Mutating a nanobody against a MarR-type helix-turn-helix protein

The starting design was a nanobody modelled against the helices of an HTH marR-type domain-containing protein from Pseudomonadota. Every structure and outcome here reflects a computed view of the interface, not a laboratory measurement. Residues are numbered sequentially along each chain, without an antibody numbering scheme.

Target sequence: MPIRSKCACTRVRRAARVLTSLYDEALATTGLTIAQFALLRAVGRLETPNVSELAEEMALERSTLGRNVLVLQRMRLLDVTEGDDLRARRITMTTRAQRLVSSCLPKWEQAQRKVEARLGKEGVSTLFGLLERLEAVT

Starting nanobody: EVQLQESGGGLVQAGGSLRLSCAASGSIFGLIPDGWYRQAPGKQREVVAVILSDGDTAYVDSVKGRFTISRDNAKNTVYLQMNSLKPEDTAVYYCNVNDDRNLFFEEWGKGTLVTVSS

The nanobody's framework and CDR2 lay along one helical stretch of the target. Binder Q44 and R45 met target R62 and S63, binder V47, L52 and A58 covered the area around target L70 and V71, and binder D56 paired with target R74. Target R67 was surrounded, forming salt bridges with binder D34 and D100 and packing against binder Y37, V47, V50 and N98. In CDR3, L103 and F104 rested on target L60, while R101 and E106 paired with target D24 and R13, respectively. This design was the first lead, and each round mutated the current lead.

Round 1 made E106D in CDR3, and predicted target engagement was comparable to the current lead's. Aspartate kept the charge that had paired with target R13 but shortened its reach. The variant had no reliable pose, so the fate of that salt bridge was unclear, and the mutation was not kept.

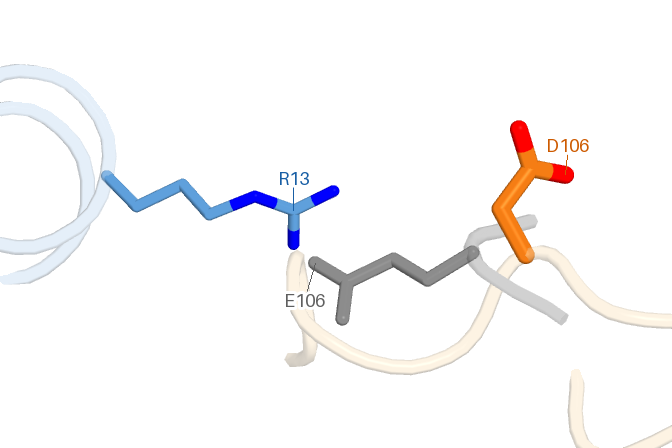
E106D beside target R13, with the old side chain gray, the new one orange and target residues blue. Throughout, dashed lines are the polar contacts of just the one model drawn; the text counts only contacts that most of the models share.

In round 2, D34S/Y59A left the binder neither more nor less potent in the prediction. Serine removed the CDR1 charge facing target R67, and alanine removed a CDR2 ring that had only grazed target L70. With no trustworthy placement, the contacts could not explain this tolerance. The lead was unchanged.

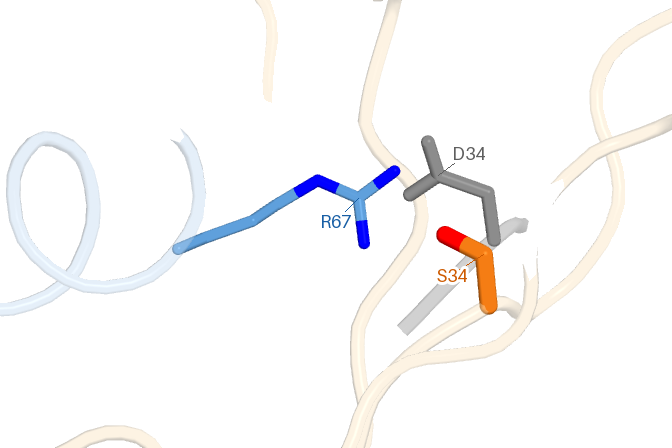
D34S near target R67.

Round 3 tried D34V/F104L, which was predicted to underperform the current lead. Valine could not pair with target R67, and leucine offered target L60 a smaller surface than the phenyl ring had. Either might have mattered, but the pose was uncertain and the mutations came together. Both were dropped.

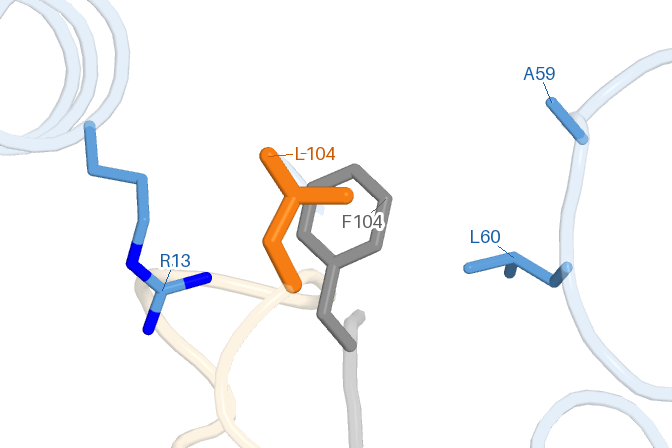
F104L with target R13, A59 and L60.

Round 4 introduced D100W/F104Y, and modelled engagement fell. Tryptophan put a bulky neutral ring where an acid had paired with target R67, while tyrosine added a hydroxyl to the ring resting on target L60. Crowding in CDR3 was plausible, though no dependable pose supported it. The starting design stayed in front.

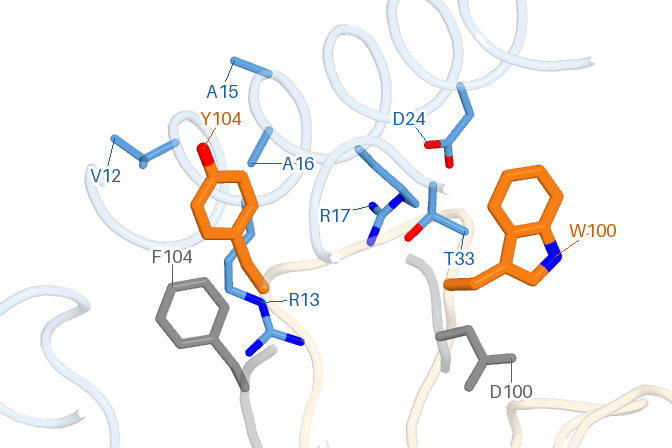
D100W/F104Y laid onto the earlier design's pose, with target V12, R13, A15, A16, R17, D24 and T33.

Round 5 made D56M in CDR2, rendering the binder more potent in the prediction. The salt bridge to target R74 gave way to packing against target V71 and R74, and binder F104 lost its contact with target L60. Arginine has a hydrocarbon stem beneath its charged tip, and flexible methionine probably gained more by covering that stem and the nearby valine than aspartate had from an exposed charge pair. D56M was carried forward.

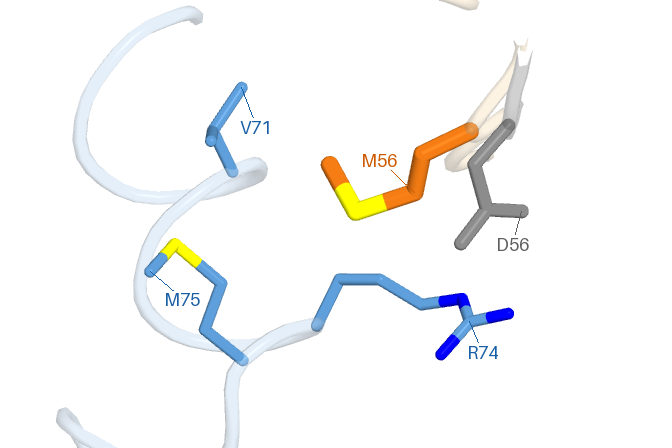
D56M with target V71, R74 and M75.

In round 6, V50L/L52I was predicted to underperform the current lead by a wide margin. These CDR2 residues had packed against target R67 and V71, respectively. Both stayed hydrophobic, but one grew and the other moved its branch toward the backbone. Shape may therefore have mattered, although the variant could not be placed reliably. It was discarded.

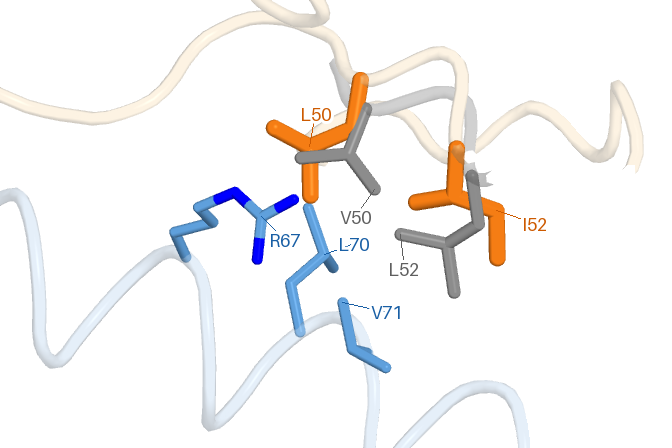
V50L/L52I with target R67, L70 and V71.

Round 7 brought M56Y/F104W, and predicted engagement dropped sharply. A rigid ring replaced the methionine lying against target V71 and R74, and a larger ring went in at binder position 104, which had no stable target contact in this lead. No clear pose emerged to show which bulkier residue was responsible, and neither was kept.

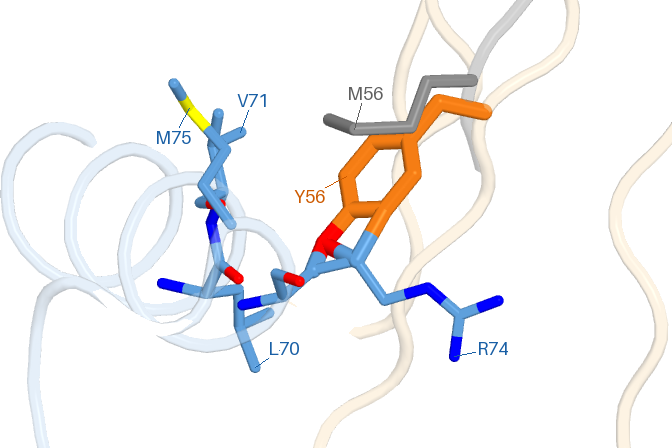
M56Y with target L70, V71, R74 and M75.

In round 8, S53N/M56G made the binder less potent in the prediction. Binder S53 had no lasting contact with the target, whereas glycine removed the side chain covering target V71 and R74. Lost packing was a reasonable guess, but the pose was uncertain and asparagine could also have disturbed CDR2. The lead held.

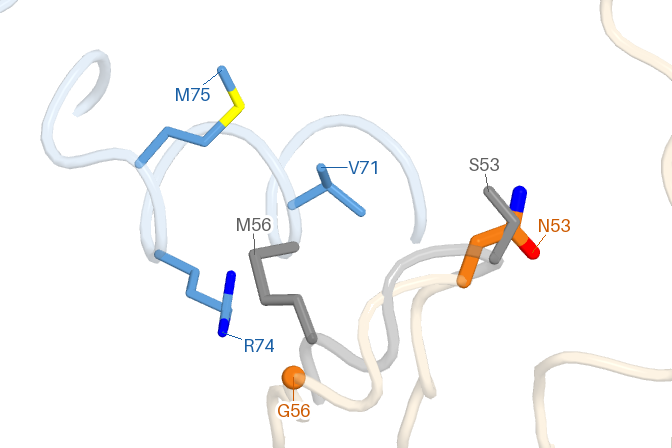
S53N/M56G with target V71, R74 and M75.

Round 9 tested N98K/E106Q, which was predicted to fall far short of the current lead. In that lead, binder N98 only brushed target T64, while binder E106 hydrogen-bonded to it and sat near the like-charged target E61. Together the mutations made CDR3 more positive close to target R67, which may have been unfavorable, though there was no reliable pose to check. The pair was set aside.

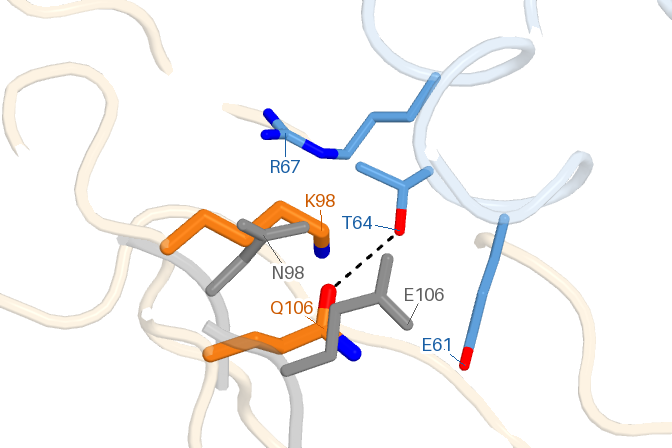
N98K/E106Q with target E61, T64 and R67.

Round 10 made L103G, with predicted engagement about level with the current lead's. The leucine had packed against target A35 and L60, and glycine made no stable contact. Elsewhere, binder R45 gained a salt bridge to target E61, which may have offset the loss. The lead retained its leucine.

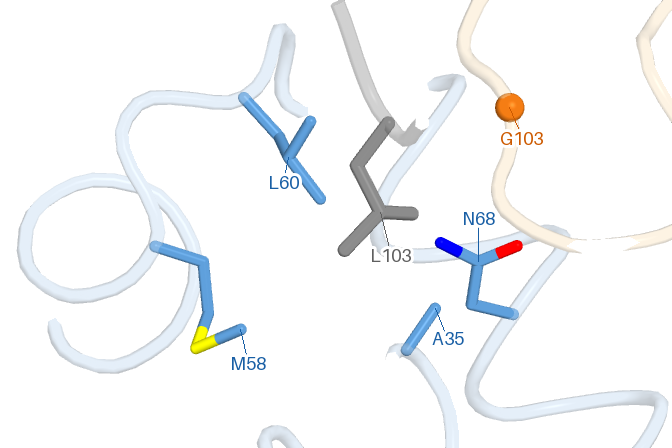
L103G with target A35, M58, L60 and N68.

In round 11, N98Y/E106D rendered the binder more potent in the prediction. Where asparagine had just brushed target T64, tyrosine packed against target T64 and R67 and hydrogen-bonded to target N68. Binder D106 lost the hydrogen bond to target T64 and remained near target E61. The new contacts pointed to tyrosine, whose ring and hydroxyl suit an arginine next to a polar residue, but this round could not separate the mutations. Both joined D56M in the current lead.

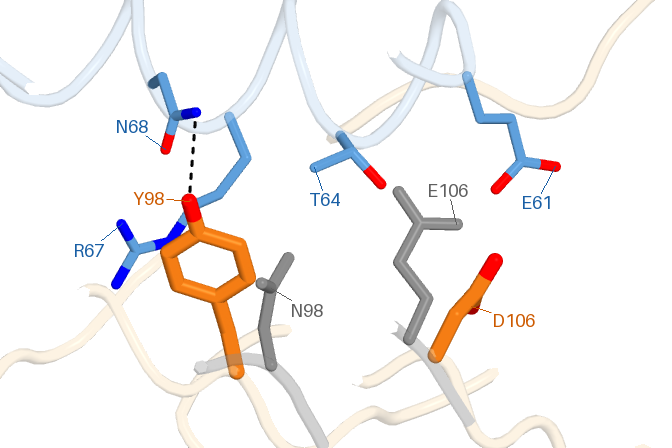
N98Y/E106D with target E61, T64, R67 and N68.

Round 12 tried M56R/Y98L, which was predicted to underperform the current lead badly. Methionine, by then packing against target R74 and M75, became a positive residue facing a positive partner. Leucine lacked both the ring that lay on target T64 and R67 and the hydrogen bond to target N68. Either could have hurt, and the pose was unresolved. Neither was retained.

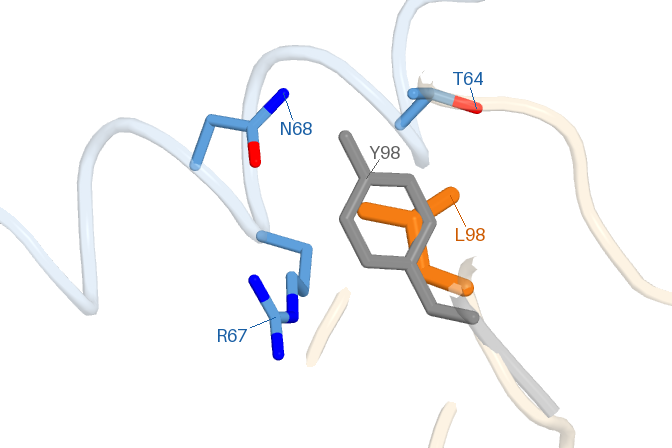
Y98L with target T64, R67 and N68.

Round 13 introduced D100G/F104N, and modelled engagement stayed about the same. Binder D100 had only skimmed target A35 and R67, and binder F104 had only skimmed target R13, so there was probably little to lose. Glycine still grazed target A35, asparagine packed against target L60, and binder Y98 added packing on target N68. The lead did not change.

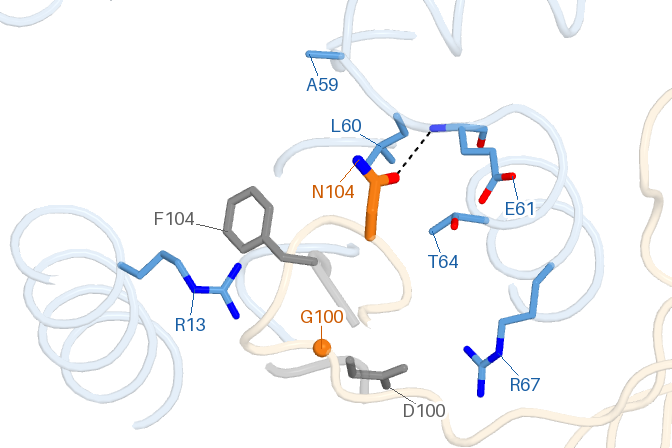
D100G/F104N with target R13, A59, L60, E61, T64 and R67.

In round 14, D100E/D106E made the binder far more potent in the prediction. Each acid grew by one methylene. Binder E100 hydrogen-bonded to target T33 and packed against target T33 and A35, while the restored E106 hydrogen-bonded to and packed against target T64, which binder Y98 released. Binder L103 gained target R13 and A16, and binder F104 gained target A35. The extra reach seemed to reseat CDR3, though neither mutation could be credited alone. Both were carried forward.

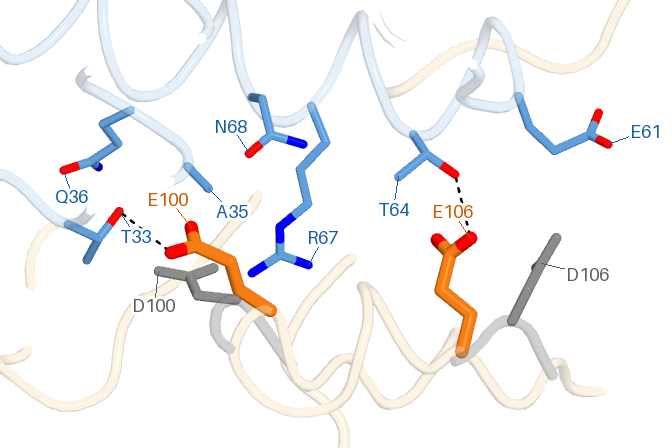
D100E/D106E with target T33, A35, Q36, E61, T64, R67 and N68.

Round 15 made the reversion Y98N, predicted to trail the current lead by a large margin. Asparagine scarcely reached target R67 and lost the hydrogen bond to target N68. Binder E100 also let go of target T33 and A35, binder L103 settled on target A35 and L60, and binder E106 approached the like-charged target E61. This single change suggested that tyrosine supported the loop's arrangement as well as making its own contacts. Y98 stayed.

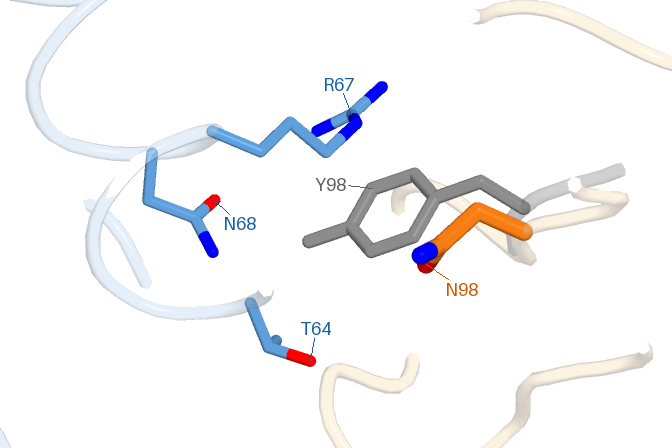
Y98N with target T64, R67 and N68.

Round 16 combined Y59E/F104Y, and predicted engagement was greatly reduced. Binder position 59 grazed target L70 both before and after. Binder F104 had packed against target A35, L60 and T64, but tyrosine found no stable contact, and binder E100 lost target T33 and A35. The visible disruption lay in CDR3, although the new CDR2 charge could not be ruled out. Both mutations were dropped.

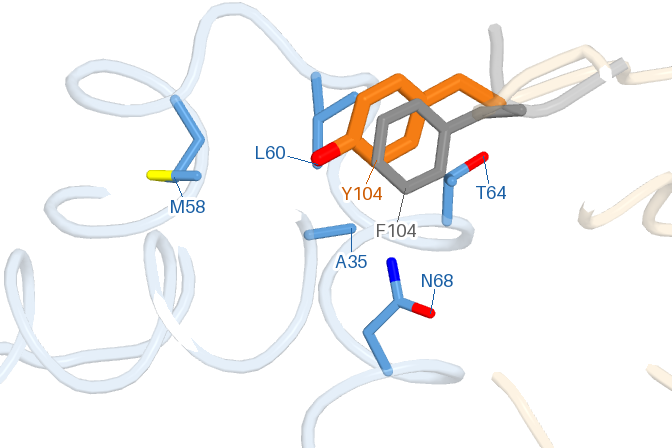
F104Y with target A35, M58, L60, T64 and N68.

In round 17, A58P/E106R left the binder much less potent in the prediction. Proline constrained the backbone where alanine had fitted against target L70 and R74. Arginine reversed the charge of the residue hydrogen-bonding to target T64. Without a credible pose, the cost could not be divided between them, and the lead stood.

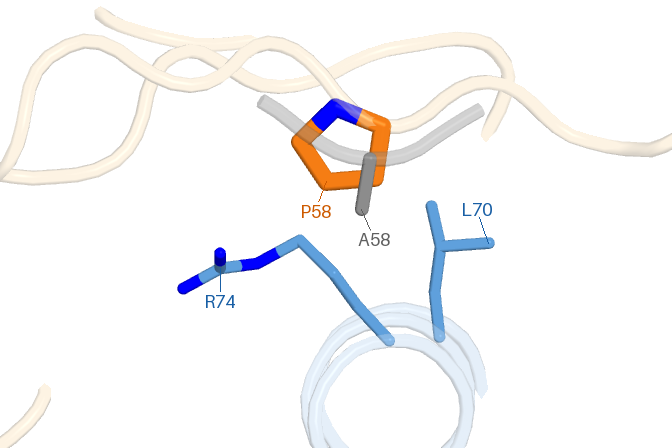
A58P with target L70 and R74.

Round 18 made F104Y alone, which was predicted to underperform the current lead heavily. Tyrosine left target A35, L60 and T64 and merely grazed target R13. Binder E100 traded its hydrogen bond to target T33 for a salt bridge to target R67, and binder Y37 and V50 lost their packing on target S63 and R67. New packing by binder Y98 and L103 did not compensate. Since the smaller, polar asparagine had been tolerated in an earlier lead, the hydroxyl's added length was a likelier problem than polarity alone. The mutation was rejected.

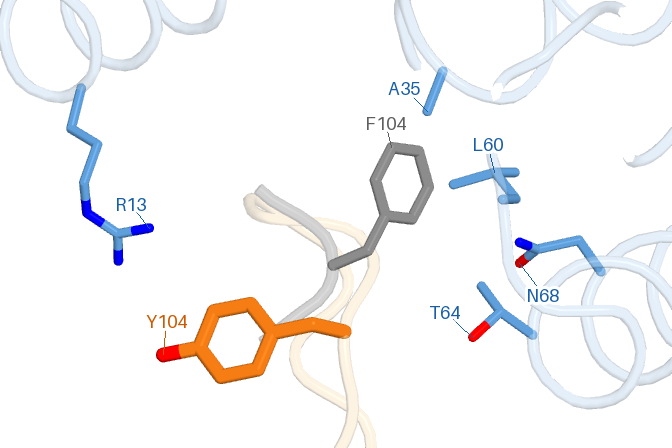
F104Y with target R13, A35, L60, T64 and N68.

The best design was the lead from round 14, differing from the start by D56M/N98Y/D100E. Its modelled interface was confident, and it was predicted to bind far better than the starting nanobody.

Final nanobody: EVQLQESGGGLVQAGGSLRLSCAASGSIFGLIPDGWYRQAPGKQREVVAVILSDGMTAYVDSVKGRFTISRDNAKNTVYLQMNSLKPEDTAVYYCNVYDERNLFFEEWGKGTLVTVSS

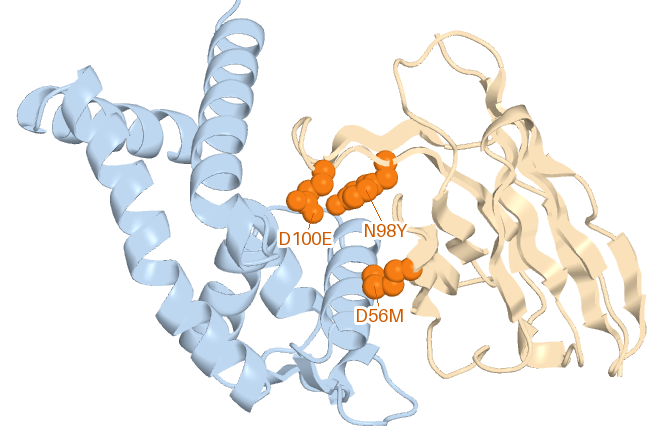
The whole final complex, with the target pale blue, the binder pale orange and side chains that differ from the start as orange spheres.

The predictions favored a binder that enclosed target R67, with an acid at binder position 34, valines at 47 and 50, and a tyrosine at 98 that also hydrogen-bonded to target N68. Along target L70, V71 and R74, they favored the nonpolar side chains of binder L52, M56, A58 and V60. In CDR3, they favored glutamates at 100 and 106, long enough to reach target T33 and T64, and phenylalanine at 104 against target A35, L60 and T64. Single mutations gave the firmest support to M56, Y98 and F104, while binder D34 and L103 appeared more replaceable in earlier leads.

The predictions most clearly disfavored asparagine at binder position 98 and tyrosine at 104. With less certainty, because the mutations came in pairs, they also argued against positive residues at 56, 98 or 106, larger rings at 56, 100 or 104, proline at 58, and reshaping V50 and L52. Although this target face was rich in arginine, close packing and well-placed hydrogen bonds appeared to count for more than extra salt bridges.